A tryptophan on a helix, flanked by small alanines and valines, was the most distinctive residue of the binding site on the target, a glyoxalase-like domain-containing protein.

Target sequence: MNPAPQQRPGTRLSATVLGARDPRALGAFYARLLGWRVIEDQPGWVMVRPEGGGAGLSFQHEPELVPPTWPAQPGQQQVHAHLDIAVADLDHGVAWAVAVGAREADYQPQQNVRVMVDPEGHLFDVFVGPV

Starting minibinder, 77 residues: MEVEILKQRYFRSDPLNVIVLRARVVLDSGEIYYVRVYIIYDEDTKELRIVVAGAKGQSRAEIRELKRKVHKLVFGS

Folding the sequences together gives this model.
Amino acid sequence: MNPAPQQRPGTRLSATVLGARDPRALGAFYARLLGWRVIEDQPGWVMVRPEGGGAGLSFQHEPELVPPTWPAQPGQQQVHAHLDIAVADLDHGVAWAVAVGAREADYQPQQNVRVMVDPEGHLFDVFVGPV
Amino acid sequence: MEVEILKQRYFRSDPLNVIVLRARVVLDSGEIYYVRVYIIYDEDTKELRIVVAGAKGQSRAEIRELKRKVHKLVFGS
């Protein structure tokens, strides 16, 4: 006699976690960039969440963080993941990101996407899309 | 070095005021670069920052000169 099938357990993507040498500074950067709230603020752990719900960002102390190399080079730290951030106007979105602490990457392979570098060296993209 | 402002836009998201410039830079060698320059003024702290993007590996001295010339072009000093 076979046991009855079980339903998939309920799951929810709570957040993406980024490593940071300074989680408080990086959390503050993304909270300001996205207009999100800091809901947890510890020296080694910061949680930032959108007002309307959904998955957030969290920041974990990583004292030995090595930023990825961009463009990718064999044998160097690879970009395993990045954030895509939609804006209504590309120049405005990039200017705001720079004003709050990001920089533009030197290598920009696409006209409609701006590759950005956050204060810890993580890459993220800014592009025109629904906001 | 000679600097020509090609385009200028202004954005305000309190407390920050940001001027975004696109500029052409002609070095004494005759080499030409195109850069984006962000002039960022924080009304709360009264601090002004100038950030350069799109440089082709210019030296710190070249970046400093570019910032100085951009400041003069925009503010007259």

The binder laid four strands across the target's Trp96 and its neighbours Ala95, Val98 and Ala99. Around this nonpolar patch stood the target's charged Arg32, Asp89, Asp91, Glu104 and Arg114. All structures and outcomes here were computer predictions of binding, and none was measured. Each design edited the binder and was compared with the parent sequence, the best one up to that point.

## Design 1

Arg60Lys was predicted to leave the stability of the complex about unchanged. Neither side chain made lasting contact with the target from this position on the binder's helix, and the edit was dropped.

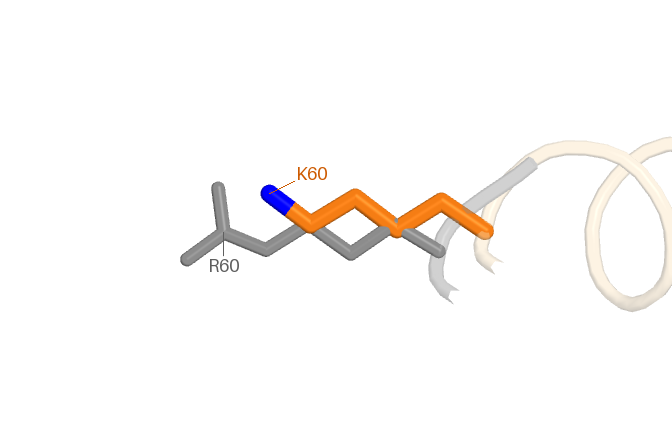
Arg60Lys, with the old side chain gray and the new one orange; target residues, blue in close-ups, were too distant to draw. These views use one predicted model apiece and draw its polar contacts as dashes; the text counts only contacts that most of the models share.

## Design 2

Phe11Leu + Ile40Val was predicted to destabilize the complex and was discarded. Phe11 had rested against the target's Asp91, His92 and Ala95, whereas leucine reached only His92. Valine at 40 kept target Ala99 but lost Val98. Both smaller side chains covered less surface, and either could have been responsible.

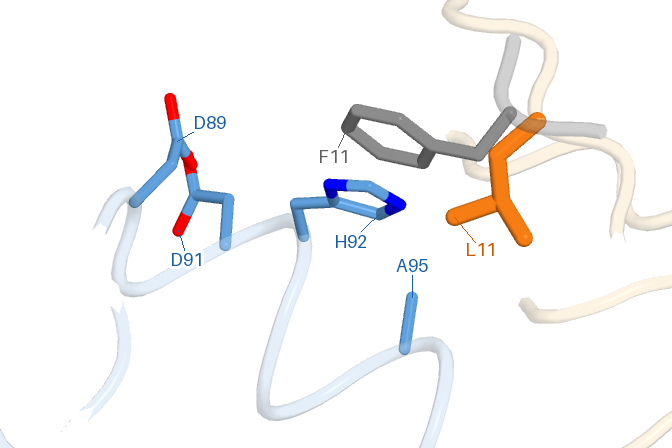
Phe11Leu beside target Asp89, Asp91, His92 and Ala95.

## Design 3

Arg9Lys + Pro15Ile + Tyr38Ile + Val51Thr destabilized the predicted complex, so the parent sequence stood. Arg9 had formed salt bridges with target Asp89 and Asp91, and lysine kept only the second. Isoleucine at 38 still touched target Ala95 and Val98 but lost tyrosine's packing and hydrogen bond with Glu104. Ile15 gave up a faint contact with target Arg32, while Thr51 stayed against Val98. The lost polar contacts were a plausible cause.

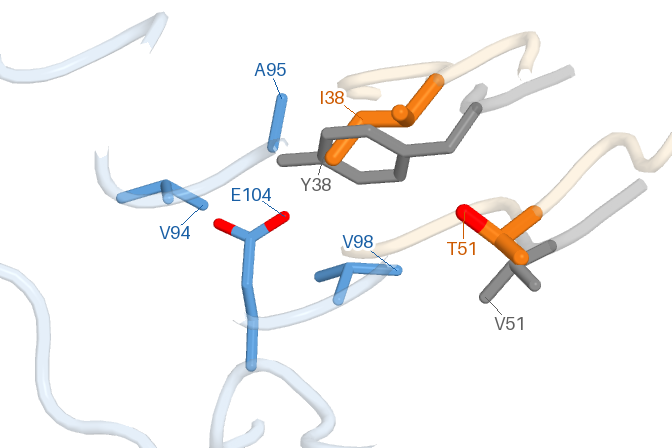
Tyr38Ile + Val51Thr with target Val94, Ala95, Val98 and Glu104.

## Design 4

Tyr38Val + Val51Trp was predicted to destabilize the complex greatly and was rejected. The binder could not be placed reliably, so its new contacts were unknown. Valine lacked the ring and hydroxyl that had reached target Glu104, and tryptophan may have been too bulky beside target Val98.

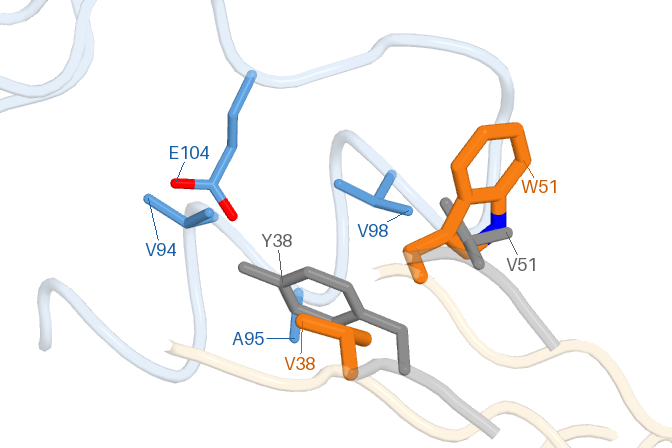
Tyr38Val + Val51Trp with target Val94, Ala95, Val98 and Glu104.

## Design 5

Pro15Gln was predicted to stabilize the complex and entered the parent sequence. The proline, in a binder loop, had only grazed target Arg32, whereas glutamine formed a hydrogen bond with it. Nearby, binder Ser13 gained a hydrogen bond to target His92, and binder Asp14 settled against target Trp96. Removing the rigid proline may have let the whole loop fit better.

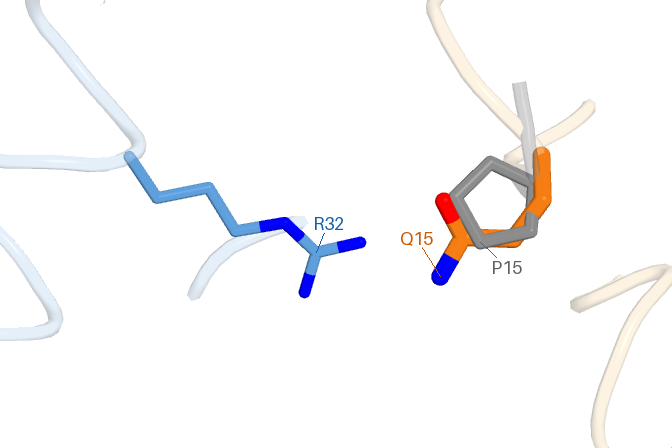
Pro15Gln near target Arg32.

## Design 6

Val18Phe + Glu47Arg stabilized the modelled complex, and both edits were carried forward. On the binder's second strand, Val18 had touched only target Ala95, but phenylalanine spanned Ala95, Trp96 and Ala99. Small alanines leave room for a broad ring to lie next to a tryptophan. Position 47 had no lasting contact before or after, so Phe18 was the likelier contributor, although it was not tested alone.

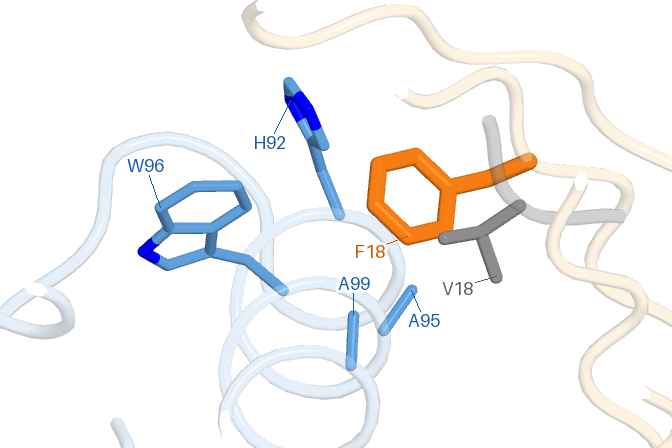
Val18Phe among target His92, Ala95, Trp96 and Ala99.

## Design 7

Arg60Lys, repeated in the new parent sequence, was predicted neither to stabilize nor to destabilize the complex appreciably. Both residues again lay outside the interface, and arginine stayed.

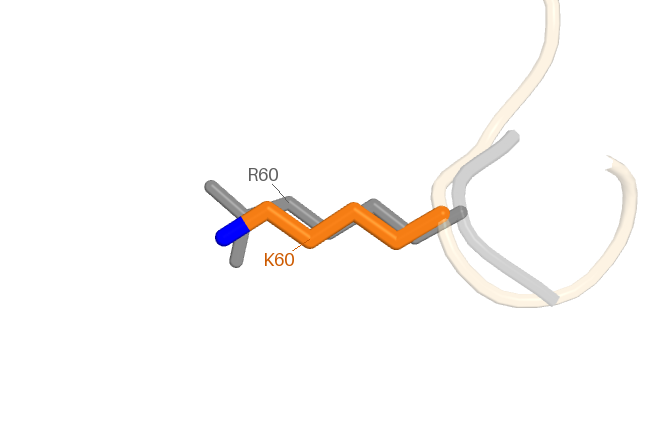
Arg60Lys, with no target residue near enough to draw.

## Design 8

With Arg12Gln + Ser77Asn, predicted stability stayed about level, and neither edit was kept. Arginine and glutamine at 12 both merely brushed target His92, and the binder's last residue made no persistent contact in either form.

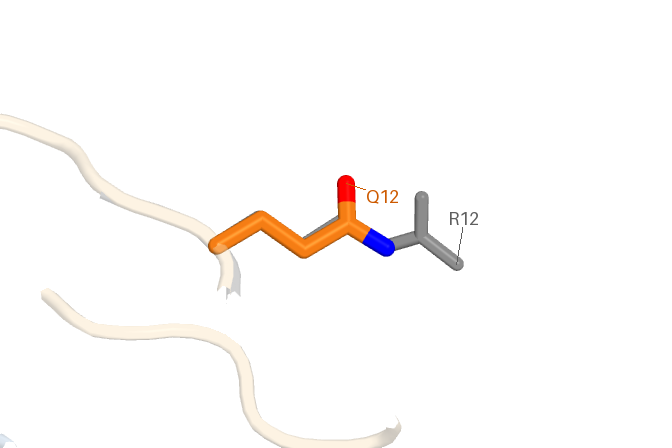
Arg12Gln, with no target residue within drawing distance.

## Design 9

Phe18Met + Tyr38His was predicted to destabilize the complex severely and was discarded. Methionine kept target Ala95 but lost Trp96 and Ala99. Histidine lay against target Ala95 and Val98, without tyrosine's contacts with Val94 and Glu104. The binder had probably lost both nonpolar coverage and a useful hydrogen bond, in unknown shares.

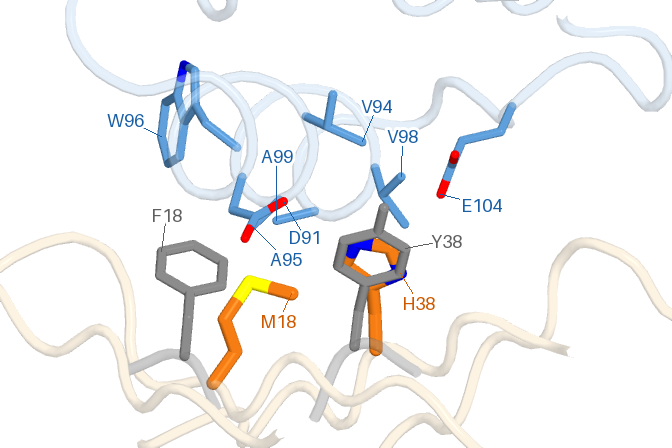
Phe18Met + Tyr38His with target residues including Ala95, Trp96, Ala99 and Glu104.

## Design 10

Arg9His + Phe11Asn greatly destabilized the predicted complex and was not kept. No dependable binding arrangement emerged. In the parent sequence, these first-strand residues had shared target Asp89 and Asp91, with Phe11 also covering His92. A shorter, mostly neutral histidine and a small polar asparagine presumably could not replace that charge and surface.

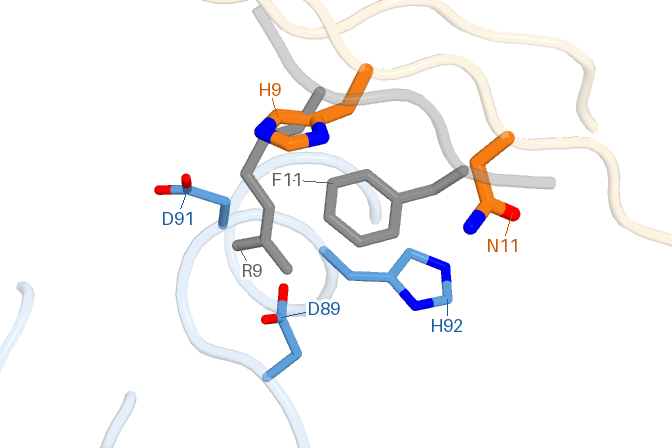
Arg9His + Phe11Asn with target Asp89, Asp91 and His92.

## Design 11

The reversion Gln15Pro made little difference to predicted stability, and glutamine remained. In this parent sequence Gln15 only grazed target Arg32, so proline had little contact to lose. The earlier advantage of glutamine apparently depended on context, perhaps fading once binder Phe18 supported this region.

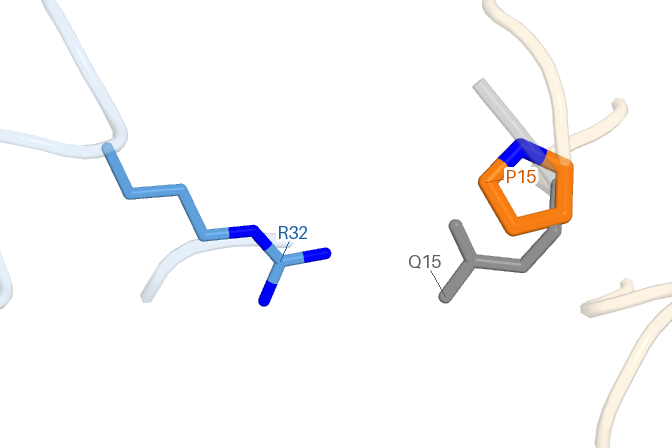
Gln15Pro near target Arg32.

## Design 12

Phe11Tyr + Phe18Glu + Tyr38Asn + Lys56Tyr was predicted to destabilize the complex greatly and was rejected. The binder's placement was too uncertain to assign contacts. The edits altered three aromatic interface residues and a loop lysine that had touched target Asp106. A charged glutamate facing the target's nonpolar patch was one likely liability, but no single edit could be blamed.

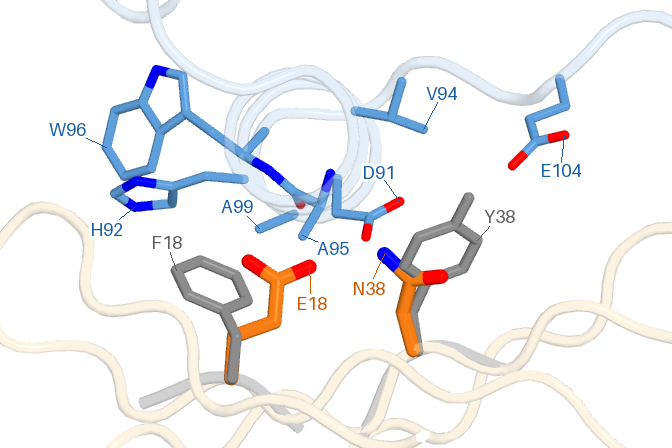
Phe18Glu + Tyr38Asn laid onto the pose of the parent sequence, with target residues including Ala95, Trp96, Ala99 and Glu104.

## Design 13

Gln8Arg + Asp14Glu + Arg22Lys + Leu27Glu was predicted to stabilize the complex and became the parent sequence. Asp14 had scarcely reached target Trp96. Glutamate, one methylene longer, lay against it and formed a salt bridge with target Arg32. Lys22 lacked the close approach that Arg22 had made to the like-charged target Arg114, and binder Lys7 gained a salt bridge with target Asp91. Positions 8 and 27 stayed off the interface. Better charge pairing probably helped, though no edit was isolated.

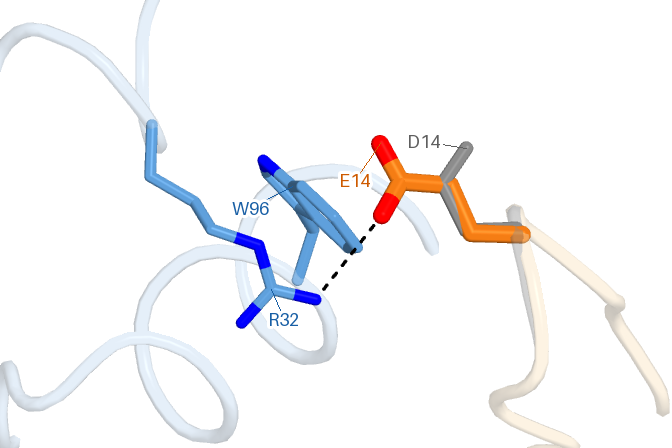
Asp14Glu beside target Arg32 and Trp96.

## Design 14

Arg9Lys alone destabilized the computed complex, so arginine was retained. Lysine kept the salt bridges to target Asp89 and Asp91, so its own contacts did not explain the result. The effect may have been indirect, since binder Lys7 lost target Asp91 and binder Ser13 lost target His92 and Trp96.

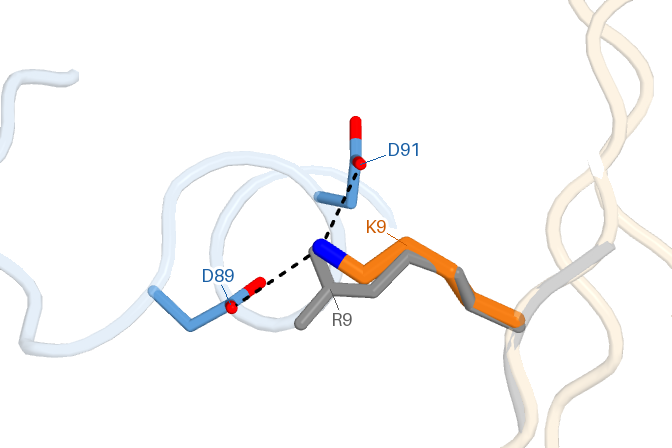
Arg9Lys beside target Asp89 and Asp91.

## Design 15

Tyr38Arg was predicted to destabilize the complex severely and was dropped. No reliable pose was found. From the third strand, tyrosine had covered target Val94 and Ala95 while hydrogen bonding to Glu104 and Arg114. Arginine might have paired with Glu104, but it removed the ring and probably brought positive charge near Arg114.

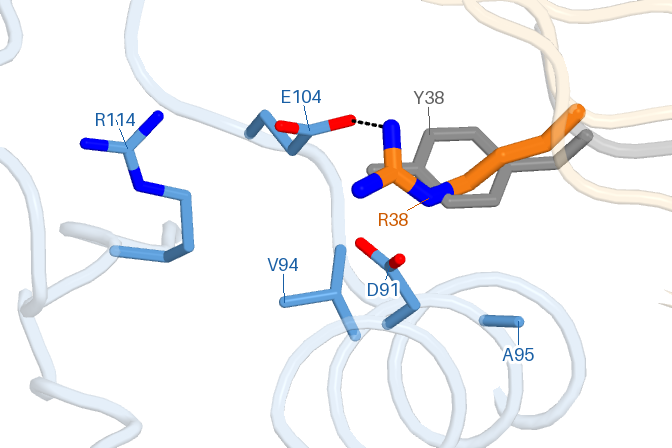
Tyr38Arg with target Asp91, Val94, Ala95, Glu104 and Arg114.

## Design 16

Phe18Trp + Arg49Leu strongly destabilized the modelled complex, leaving the parent sequence in place. Tryptophan kept target Ala95 and Trp96 and added a hydrogen bond to the Ala95 backbone, but lost His92 and Ala99. Leucine could not make the hydrogen bond that Arg49 had donated to the target's backbone at Ala99. A poorly fitting ring, the missing bond or both may have been responsible.

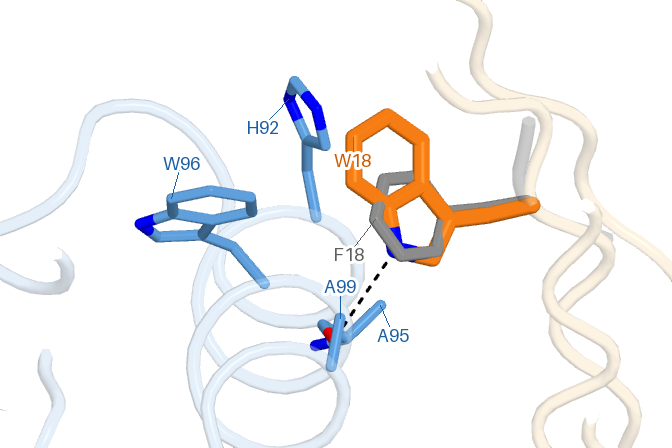
Phe18Trp among target His92, Ala95, Trp96 and Ala99.

## Design 17

Phe18Ile + Arg36Val was predicted to destabilize the complex greatly and was set aside. Isoleucine retained target Ala95, Trp96 and Ala99, losing only His92. Valine at 36 left the interface, ending a salt bridge with target Glu104 along with a like-charge contact with Arg114. The losses seemingly outweighed both that relief and new salt bridges elsewhere.

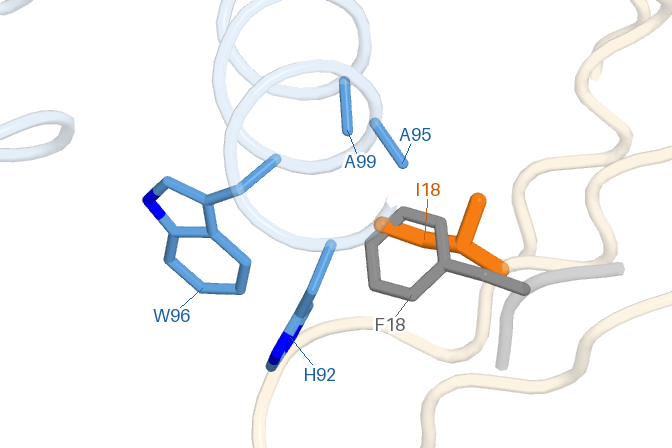
Phe18Ile among target His92, Ala95, Trp96 and Ala99.

## Design 18

Leu16Tyr + Ile40Val left predicted stability essentially the same and was not adopted. Tyrosine kept leucine's contact with target Trp96 and added Ala99, while valine touched Ala99 as isoleucine had. This tolerance hinted that Phe11Leu had been the costlier edit in design 2, although the surrounding sequence differed.

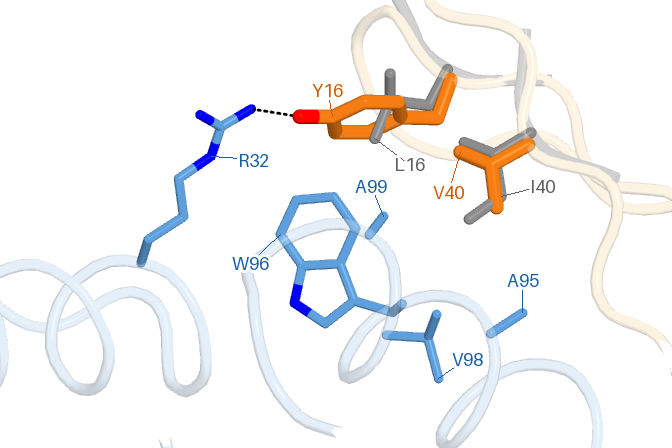
Leu16Tyr + Ile40Val with target Arg32, Ala95, Trp96, Val98 and Ala99.

## What the predictions favored

The best sequence overall was that of design 13: MEVEILKRRYFRSEQLNFIVLKARVVEDSGEIYYVRVYIIYDEDTKRLRIVVAGAKGQSRAEIRELKRKVHKLVFGS

It carried Gln8Arg + Asp14Glu + Pro15Gln + Val18Phe + Arg22Lys + Leu27Glu + Glu47Arg. Together these edits were predicted to stabilize the complex greatly relative to the start, with a confidently modelled interface.

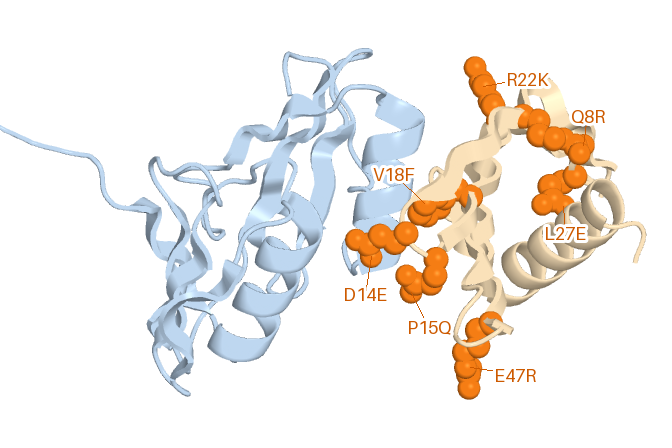
The final complex, with the target pale blue, the binder pale orange and side chains that differed from the start as orange spheres.

The predictions favored a sheet presenting aromatic rings to the target's helix. Binder Phe18 covered target Ala95, Trp96 and Ala99, binder Phe11 lay over target Asp91 and His92, and binder Tyr38 combined nonpolar packing with hydrogen bonds to target Glu104 and Arg114.

Around this core, they favored long, complementary side chains: arginine rather than lysine at 9 for the target's Asp89 and Asp91, and, on evidence from combined edits only, glutamate at 14 for its Arg32, arginine at 36 for its Glu104 and arginine at 49 for its Ala99 backbone. Binder positions 12, 16, 40, 60 and 77 tolerated the edits tried in at least one design. The predictions argued against shrinking the core rings, replacing them with charged residues or removing the surrounding polar contacts, and gave no support to a ring larger than phenylalanine at 18.